User: An isoleucine sits among charged residues on a strand of my target, an archaeal OB domain-containing protein. How does my 83-residue minibinder meet it?

Target: MANKRARRRGILKSSVQRLQVKDLKPNRPINRLDLIVLRVYPRRLIYSETYTGPVAAACGRDETGLVGIILWNEQIDLIRIGDIIRFESGWCQMRDGELVVSTGLHGKLRIIDR

Starting binder: MLEEDDEEYEEKFEEFAEEFIKNLKSKGYKVEVLDLRILSSDYFKYATMILEINGTVYKFIFLYNSDGNEAFLVVAIRYDDLQ

Structure prediction before any mutation:
Amino acid sequence: MANKRARRRGILKSSVQRLQVKDLKPNRPINRLDLIVLRVYPRRLIYSETYTGPVAAACGRDETGLVGIILWNEQIDLIRIGDIIRFESGWCQMRDGELVVSTGLHGKLRIIDR
Amino acid sequence: MLEEDDEEYEEKFEEFAEEFIKNLKSKGYKVEVLDLRILSSDYFKYATMILEINGTVYKFIFLYNSDGNEAFLVVAIRYDDLQ
Repeated sequence: MANKRARRRGILKSSVQRLQVKDLKPNRPINRLDLIVLRVYPRRLIYSETYTGPVAAACGRDETGLVGIILWNEQIDLIRIGDIIRFESGWCQMRDGELVVSTGLHGKLRIIDR
Repeated sequence: MLEEDDEEYEEKFEEFAEEFIKNLKSKGYKVEVLDLRILSSDYFKYATMILEINGTVYKFIFLYNSDGNEAFLVVAIRYDDLQ
């Protein structure tokens, strides 16, 4: 598909203004956040009040900074280093002194470029 | 006066890519360009290069800084899907 760039120009613009990593705050929802995935760490099982299952940490960035990513369940196998991903209706929280983002309870994560 | 410039970003990346490839070739690598893509403006600015270097295919991803005047390598991965 040699024309993927051209098709993006013809596709509907997002109606939701994207956040930048520099503007993230803990305990706040994320309307839209786009990141390049830099690293994905091995999964592990966790047990918590709201979730029991596999989780993996990852690291991503945009032009303004780096941020941690939490991947749940099938998301772990979906996401690869180098993917451009989009969080919609996601969640930002503080873990061990660092900001991390995830889909939370109701958010969506998709690959917008590979 | 040069404020909105997909064309300027494309020109700068093309120059950067030429130097990146030239540097590899000067070190003795056999380099073939398989694909070179320049950023969409719907999200942050980035560029990708797919090169065959000594028979192995790699994907390189470059991110532009916030000012849009420099691109830097953020990901380099072996790209086996083309084999």

Advisor: That is the target's I36, and the binder lays F44, L63 and V74 against it from neighbouring strands. The target's D34, R61, D62, E63 and I84 extend the site. Every structure and change in binding here is computed, not measured.

User: I'm worried L63H might wreck binding. Should I be?

Advisor: Yes, binding is predicted to worsen sharply. On the binder's third strand, L63 rests against the target's I36, R61, D62 and E63. With histidine, no reliable complex emerges. A polar ring may be a poor substitute for leucine's compact hydrocarbon.

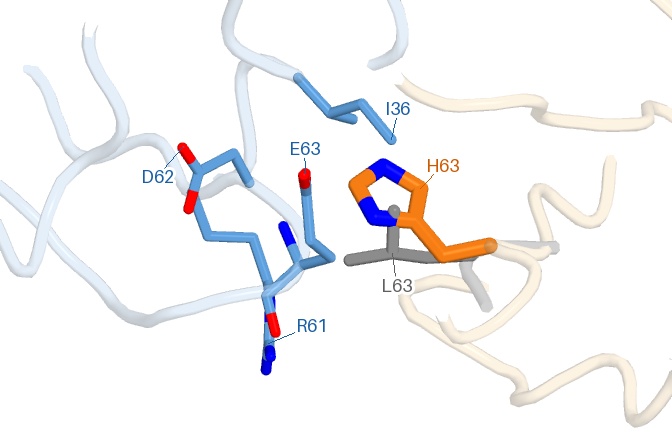
L63H near the target's I36, R61, D62 and E63, with the old side chain gray, the new one orange and target residues blue. Here and below, any dashes link polar atoms that lie close in one sampled model; only those that persist from model to model count as bonds in the text.

User: Is the I38V/N65S variant a poorer binder than the baseline, our best design so far?

Advisor: No, it is predicted to be about equivalent, so the starting design stays. Neither residue at binder position 38, on the first strand, keeps a steady contact, and loop residue N65 only grazes the target's E63 before serine loses that touch. The binder shifts, moving its Y43 from the target's I112 toward R18 and R32.

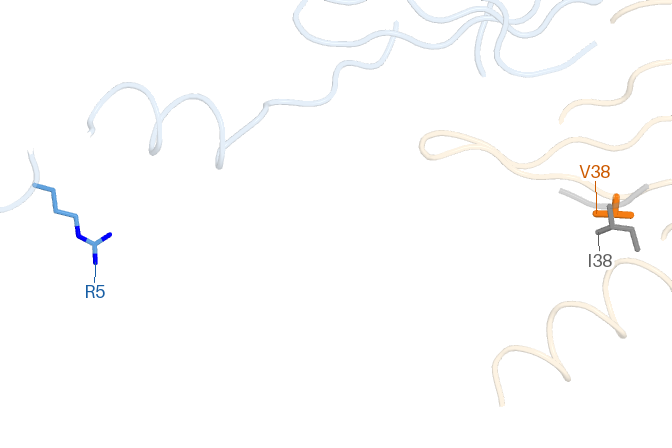
I38V, shown with the target's R5.

User: Does R37K/L63Y improve binding?

Advisor: No, it makes predicted binding much worse. The binder's first-strand R37 lay against the target's R5, and L63 against the I36 patch, but the variant has no dependable placement. Lysine keeps the charge, so I suspect the bulky tyrosine, though this step cannot separate them.

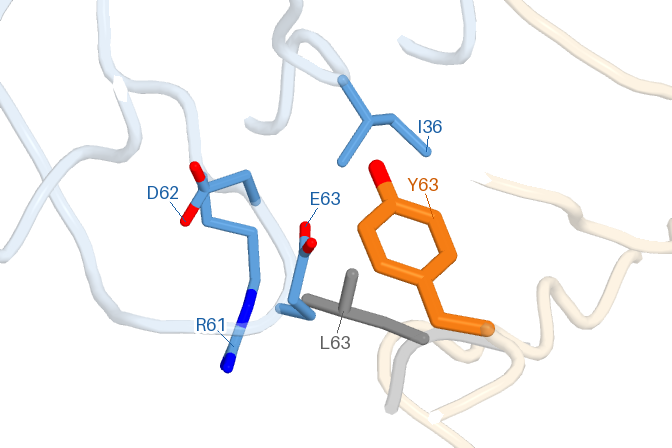
L63Y beside the target's I36, R61, D62 and E63.

User: Assume Y43L/K59F were introduced. Is binding predicted to drop?

Advisor: Yes, steeply. The binder's loop residue Y43 leaned on the target's D34 and I112, while third-strand K59 brushed R114. The variant finds no convincing pose. Both mutations remove polar groups beside a highly charged surface, and either could be responsible.

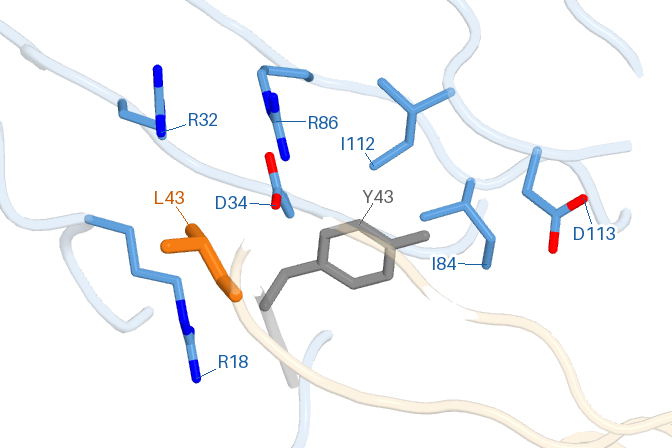
Y43L among the target's R18, R32, D34 and I112.

User: Should I worry that K59R/V75I might wreck binding?

Advisor: Yes, the prediction is far worse, and the binder's position becomes uncertain. Its V75, on the fourth strand, sat against the target's G82. Glycine allows a close approach, so an extra methyl group might not fit, but the larger arginine at binder position 59 could also matter.

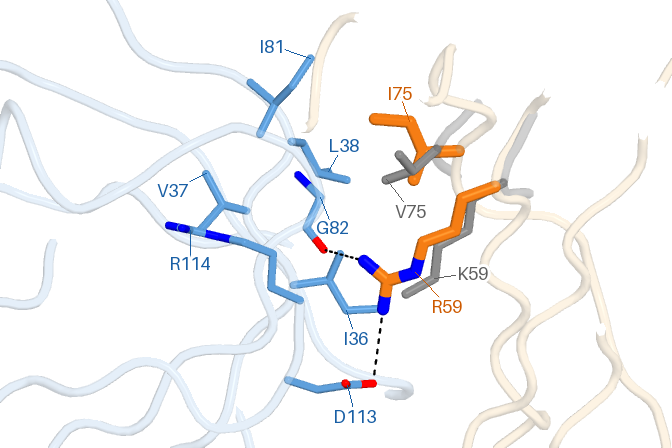
K59R/V75I with the target's I81, G82 and R114.

User: Is the V75A variant a poorer binder than the baseline?

Advisor: Yes, a much poorer one in the prediction, with no trustworthy pose. Alanine may be too short to reach the target's G82 as valine did, and it favors strands less. Valine's size seems to suit this spot.

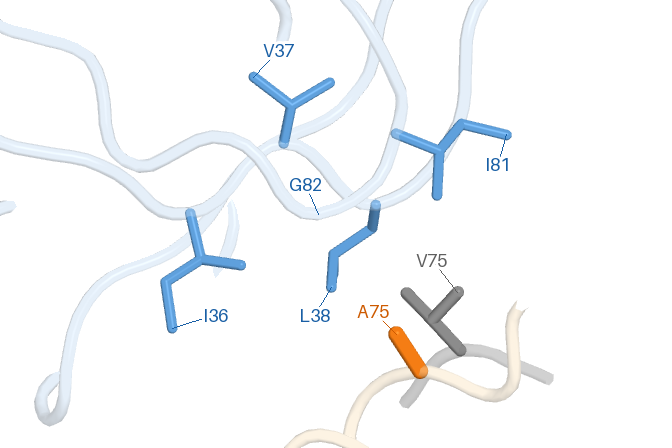
V75A near the target's L38, I81 and G82.

User: Does V74L improve binding?

Advisor: No, computed binding is far worse. The binder's V74, also on the fourth strand, touches the target's I36, and with leucine the complex is no longer well defined. The longer side chain may crowd that contact.

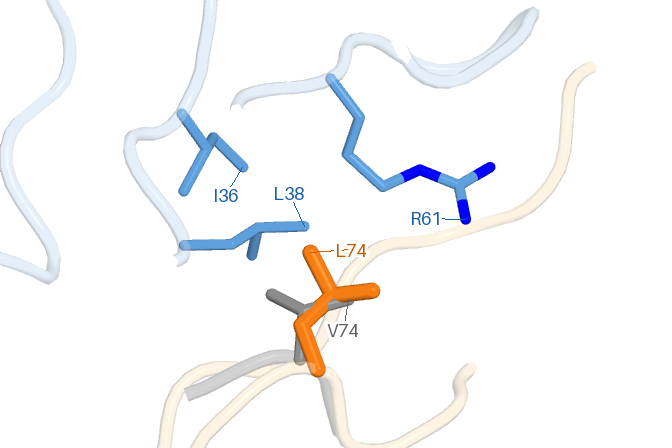
V74L facing the target's I36, L38 and R61.

User: Assume L63E were introduced. Is binding predicted to drop?

Advisor: Yes, heavily, and no clear binding mode remains. Glutamate might pair with the target's R61, but it would also bring negative charge to D62 and E63 and replace leucine's greasy contact with I36. Like histidine and tyrosine, it is more polar than this position seems to accept.

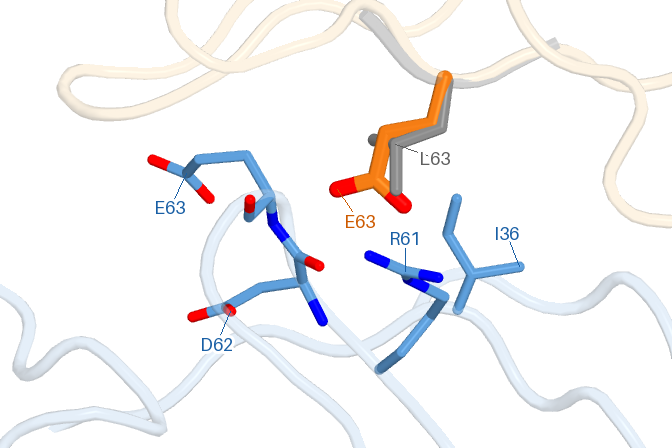
L63E laid onto the earlier design's pose, with the target's I36, R61, D62 and E63.

User: I'm worried about L36K. Should I be?

Advisor: Yes, binding is predicted to worsen, though less drastically. The pose moves, yet neither leucine nor lysine at this first-strand binder position steadily touches the target. The contacts don't explain the loss.

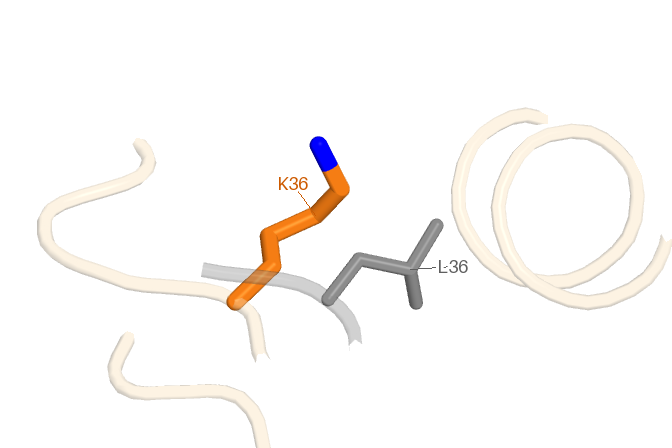
L36K, with no target residue close enough to draw.

User: Is the Y43D variant a poorer binder than the baseline?

Advisor: No, it is predicted to be a far better binder, and it becomes the baseline. Tyrosine lay against the target's D34 and I112. Aspartate instead forms salt bridges with R18 and R32, plus a backbone hydrogen bond to R18. The binder resettles, its S41 hydrogen bonding to the target's R32 and R86, while some packing is lost, including V75 on the target's G82. A small acid probably suits these arginines better than an aromatic ring.

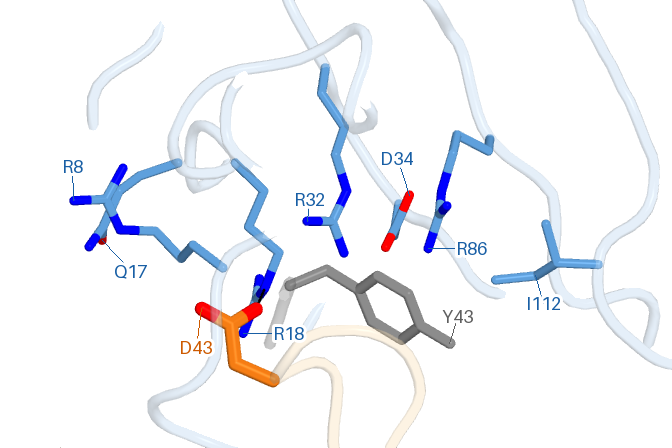
Y43D among the target's R18, R32, D34 and R86.

User: Does I61Q/V74A improve on that?

Advisor: No, it is predicted to be roughly neutral, and neither mutation is kept. The binder's third-strand I61 covered the target's I36 and G82. Glutamine gives up I36 but hydrogen bonds to the G82 backbone. Alanine only skims the target's I36 and R61, where V74 fitted closely. New packing by the binder's F44, L63 and V75 may compensate.

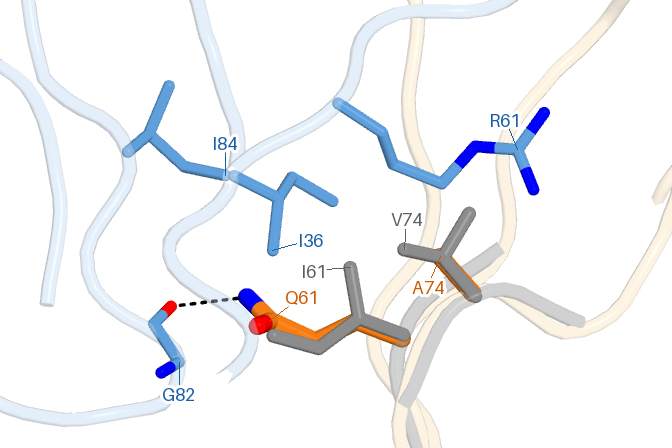
I61Q/V74A with the target's I36, R61 and G82, the old binder laid onto the new pose.

User: Assume S41A/Y46H were introduced. Is binding predicted to drop?

Advisor: Yes, it is predicted to drop. On the binder's first strand, alanine trades S41's hydrogen bonds to the target's R32 and R86 for contact with I112. On the second, histidine preserves Y46's packing on the target's I84 and D113 and its hydrogen bond to D113. That points toward the lost serine, without isolating it.

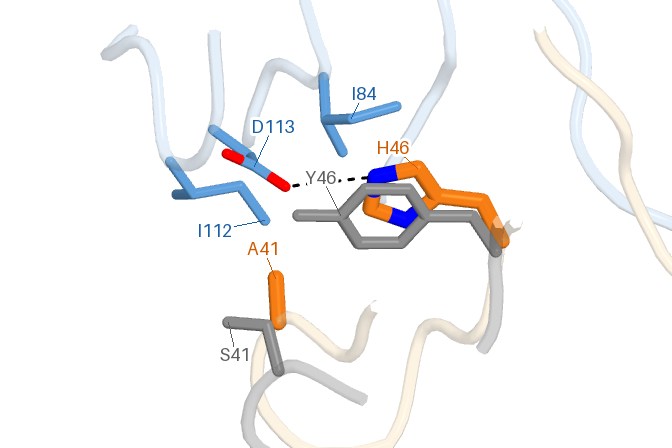
S41A/Y46H with the target's I84, I112 and D113, the old binder laid onto the new pose.

User: Might N65S on its own wreck binding?

Advisor: It is predicted to weaken it. The binder loses a faint touch on the target's E63, while its D42 gains a salt bridge with the target's R32. That hardly accounts for the decline, and the same mutation was tolerated alongside I38V in the starting design.

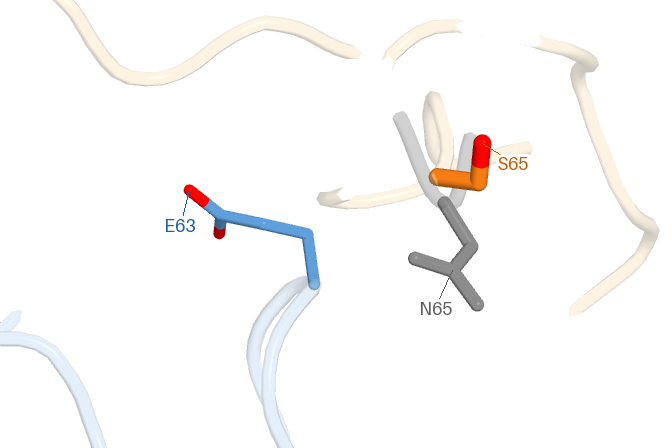
N65S beside the target's E63.

User: Is the F44Y/I61Q variant a poorer binder than the baseline?

Advisor: Yes, far poorer by prediction. The binder's second-strand F44 lay across the target's R18, D34, I36, D62 and I84. Tyrosine hydrogen bonds to R32 and D34 but leaves I36, D62 and I84. The pose shifts, breaking the salt bridges from binder D42 to target R86 and from binder D43 to target R32. Glutamine again bonds to the target's G82 backbone and was tolerated with V74A, so the added hydroxyl is the likelier cause.

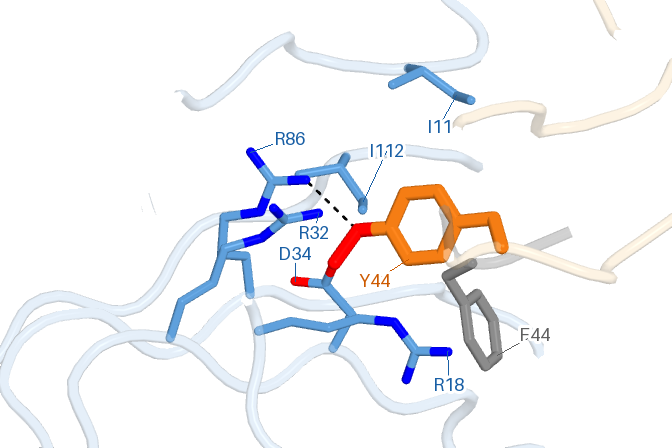
F44Y near the target's R18, R32 and D34, the old binder laid onto the new pose.

User: Does L39N/D43Y improve binding?

Advisor: No, it makes predicted binding much worse. Restoring tyrosine to the binder's loop exchanges the salt bridges with the target's R18 and R32 for packing on D34, I84 and I112. The binder moves, and its S41 loses its hydrogen bonds. First-strand L39 only brushed the target's D113, and asparagine makes no lasting contact. Given the Y43D step, losing the acid probably matters most.

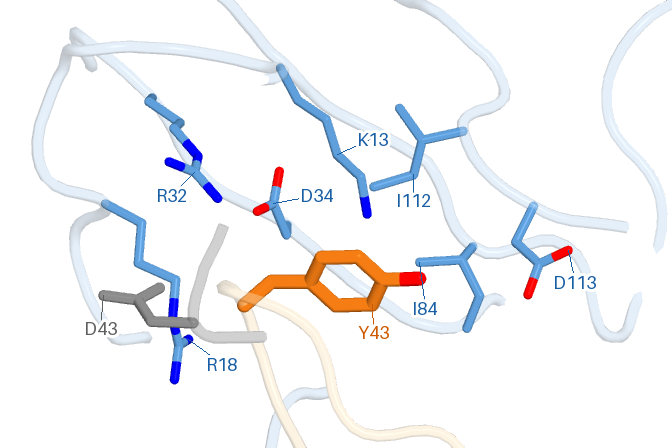
D43Y among the target's R18, R32, D34, I84 and I112.

User: Assume L82M were introduced. Is binding predicted to drop?

Advisor: No, it is predicted to stay about level, and the baseline stands. Near the binder's C-terminus, L82 made a backbone hydrogen bond to the target's R80. With methionine the pose shifts and that bond disappears, suggesting it contributes little.

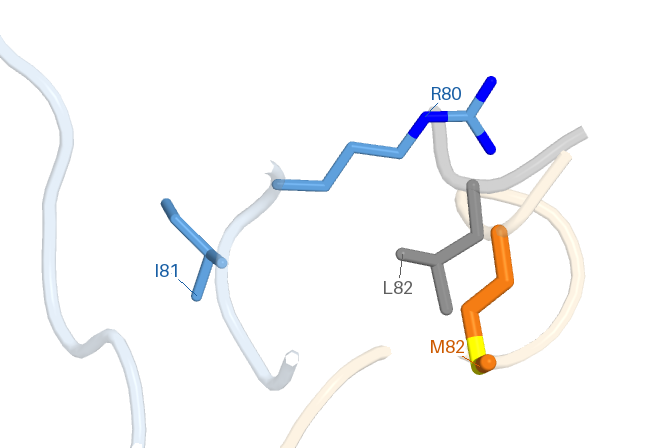
L82M near the target's R80 and I81.

User: I'm worried L39A/T48I might wreck binding. Should I be?

Advisor: No, it is predicted to enhance it, and both mutations join the baseline. Where the binder's L39 grazed the target's D113, alanine nestles against R9 and I11. Second-strand T48 had no stable contact, and isoleucine lightly touches the target's D113 and R114. In the shifted pose, binder R37 hydrogen bonds to the target's R114 backbone and the S41 side chain to R32 and D34, though binder D42 loses its salt bridge to R86. Alanine may let the target's N-terminal strand come closer, but neither mutation can be credited alone.

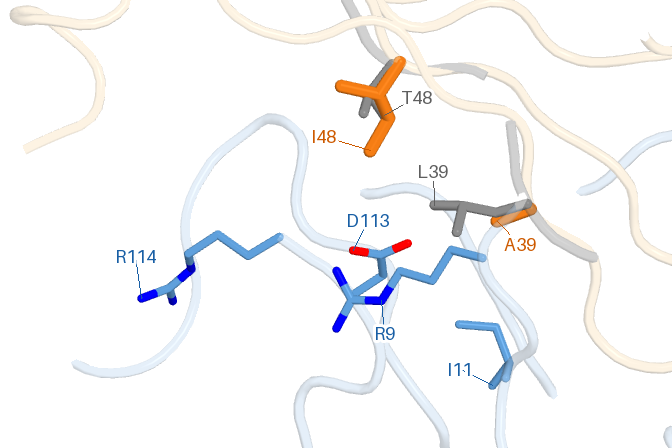
L39A/T48I with the target's R9, I11, D113 and R114, the old binder laid onto the new pose.

User: Is the S41E/L82M variant a poorer binder than the baseline?

Advisor: Yes, it is predicted to be much poorer. The binder's S41 hydrogen bonded to the target's R32, D34 and R86. In a shifted pose, glutamate manages only a backbone bond to R32 and contact with I112. It may be too long, or repelled by D34. Methionine loses just a slight touch on the target's R80 and was neutral earlier, so S41E is the main suspect.

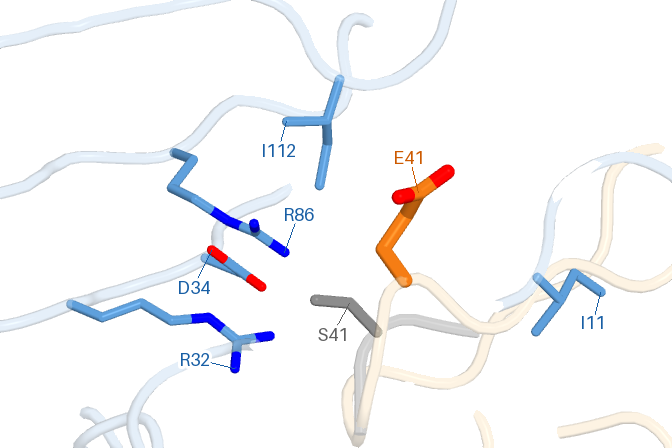
S41E among the target's R32, D34, R86 and I112.

User: Which design is best overall, and what does this target want?

Advisor: The best carries L39A/Y43D/T48I. It is predicted to bind far better than the starting design, with a confidently modelled interface.

Final binder: MLEEDDEEYEEKFEEFAEEFIKNLKSKGYKVEVLDLRIASSDDFKYAIMILEINGTVYKFIFLYNSDGNEAFLVVAIRYDDLQ

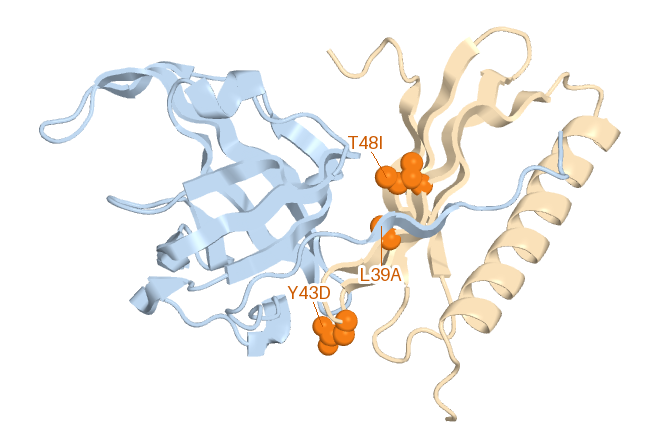
The final complex, target pale blue and binder pale orange, with side chains that differ from the start as orange spheres.

The predictions favor a closely fitted hydrophobic centre, with binder F44, L63 and V74 around the target's I36 and binder V75 against its G82. Beside that, they favor small polar side chains: aspartate at binder position 43 for the target's R18, and serine at 41 for its R32, D34 and R86. Binder A39 and I48 help as a pair. In the final model, the backbone of binder I38 also pairs with the target's R7 and R9, and binder Y46 holds the target's I84 and D113.

The predictions argue against polar or charged replacements for binder L63, enlarging V74, shrinking V75, and the L36K or lone N65S mutations. Less certainly, since they come from paired mutations, they also discourage adding a hydroxyl to F44 or replacing S41. The clearest lesson is to answer the target's arginines with a well-placed acid while preserving the packing around its I36.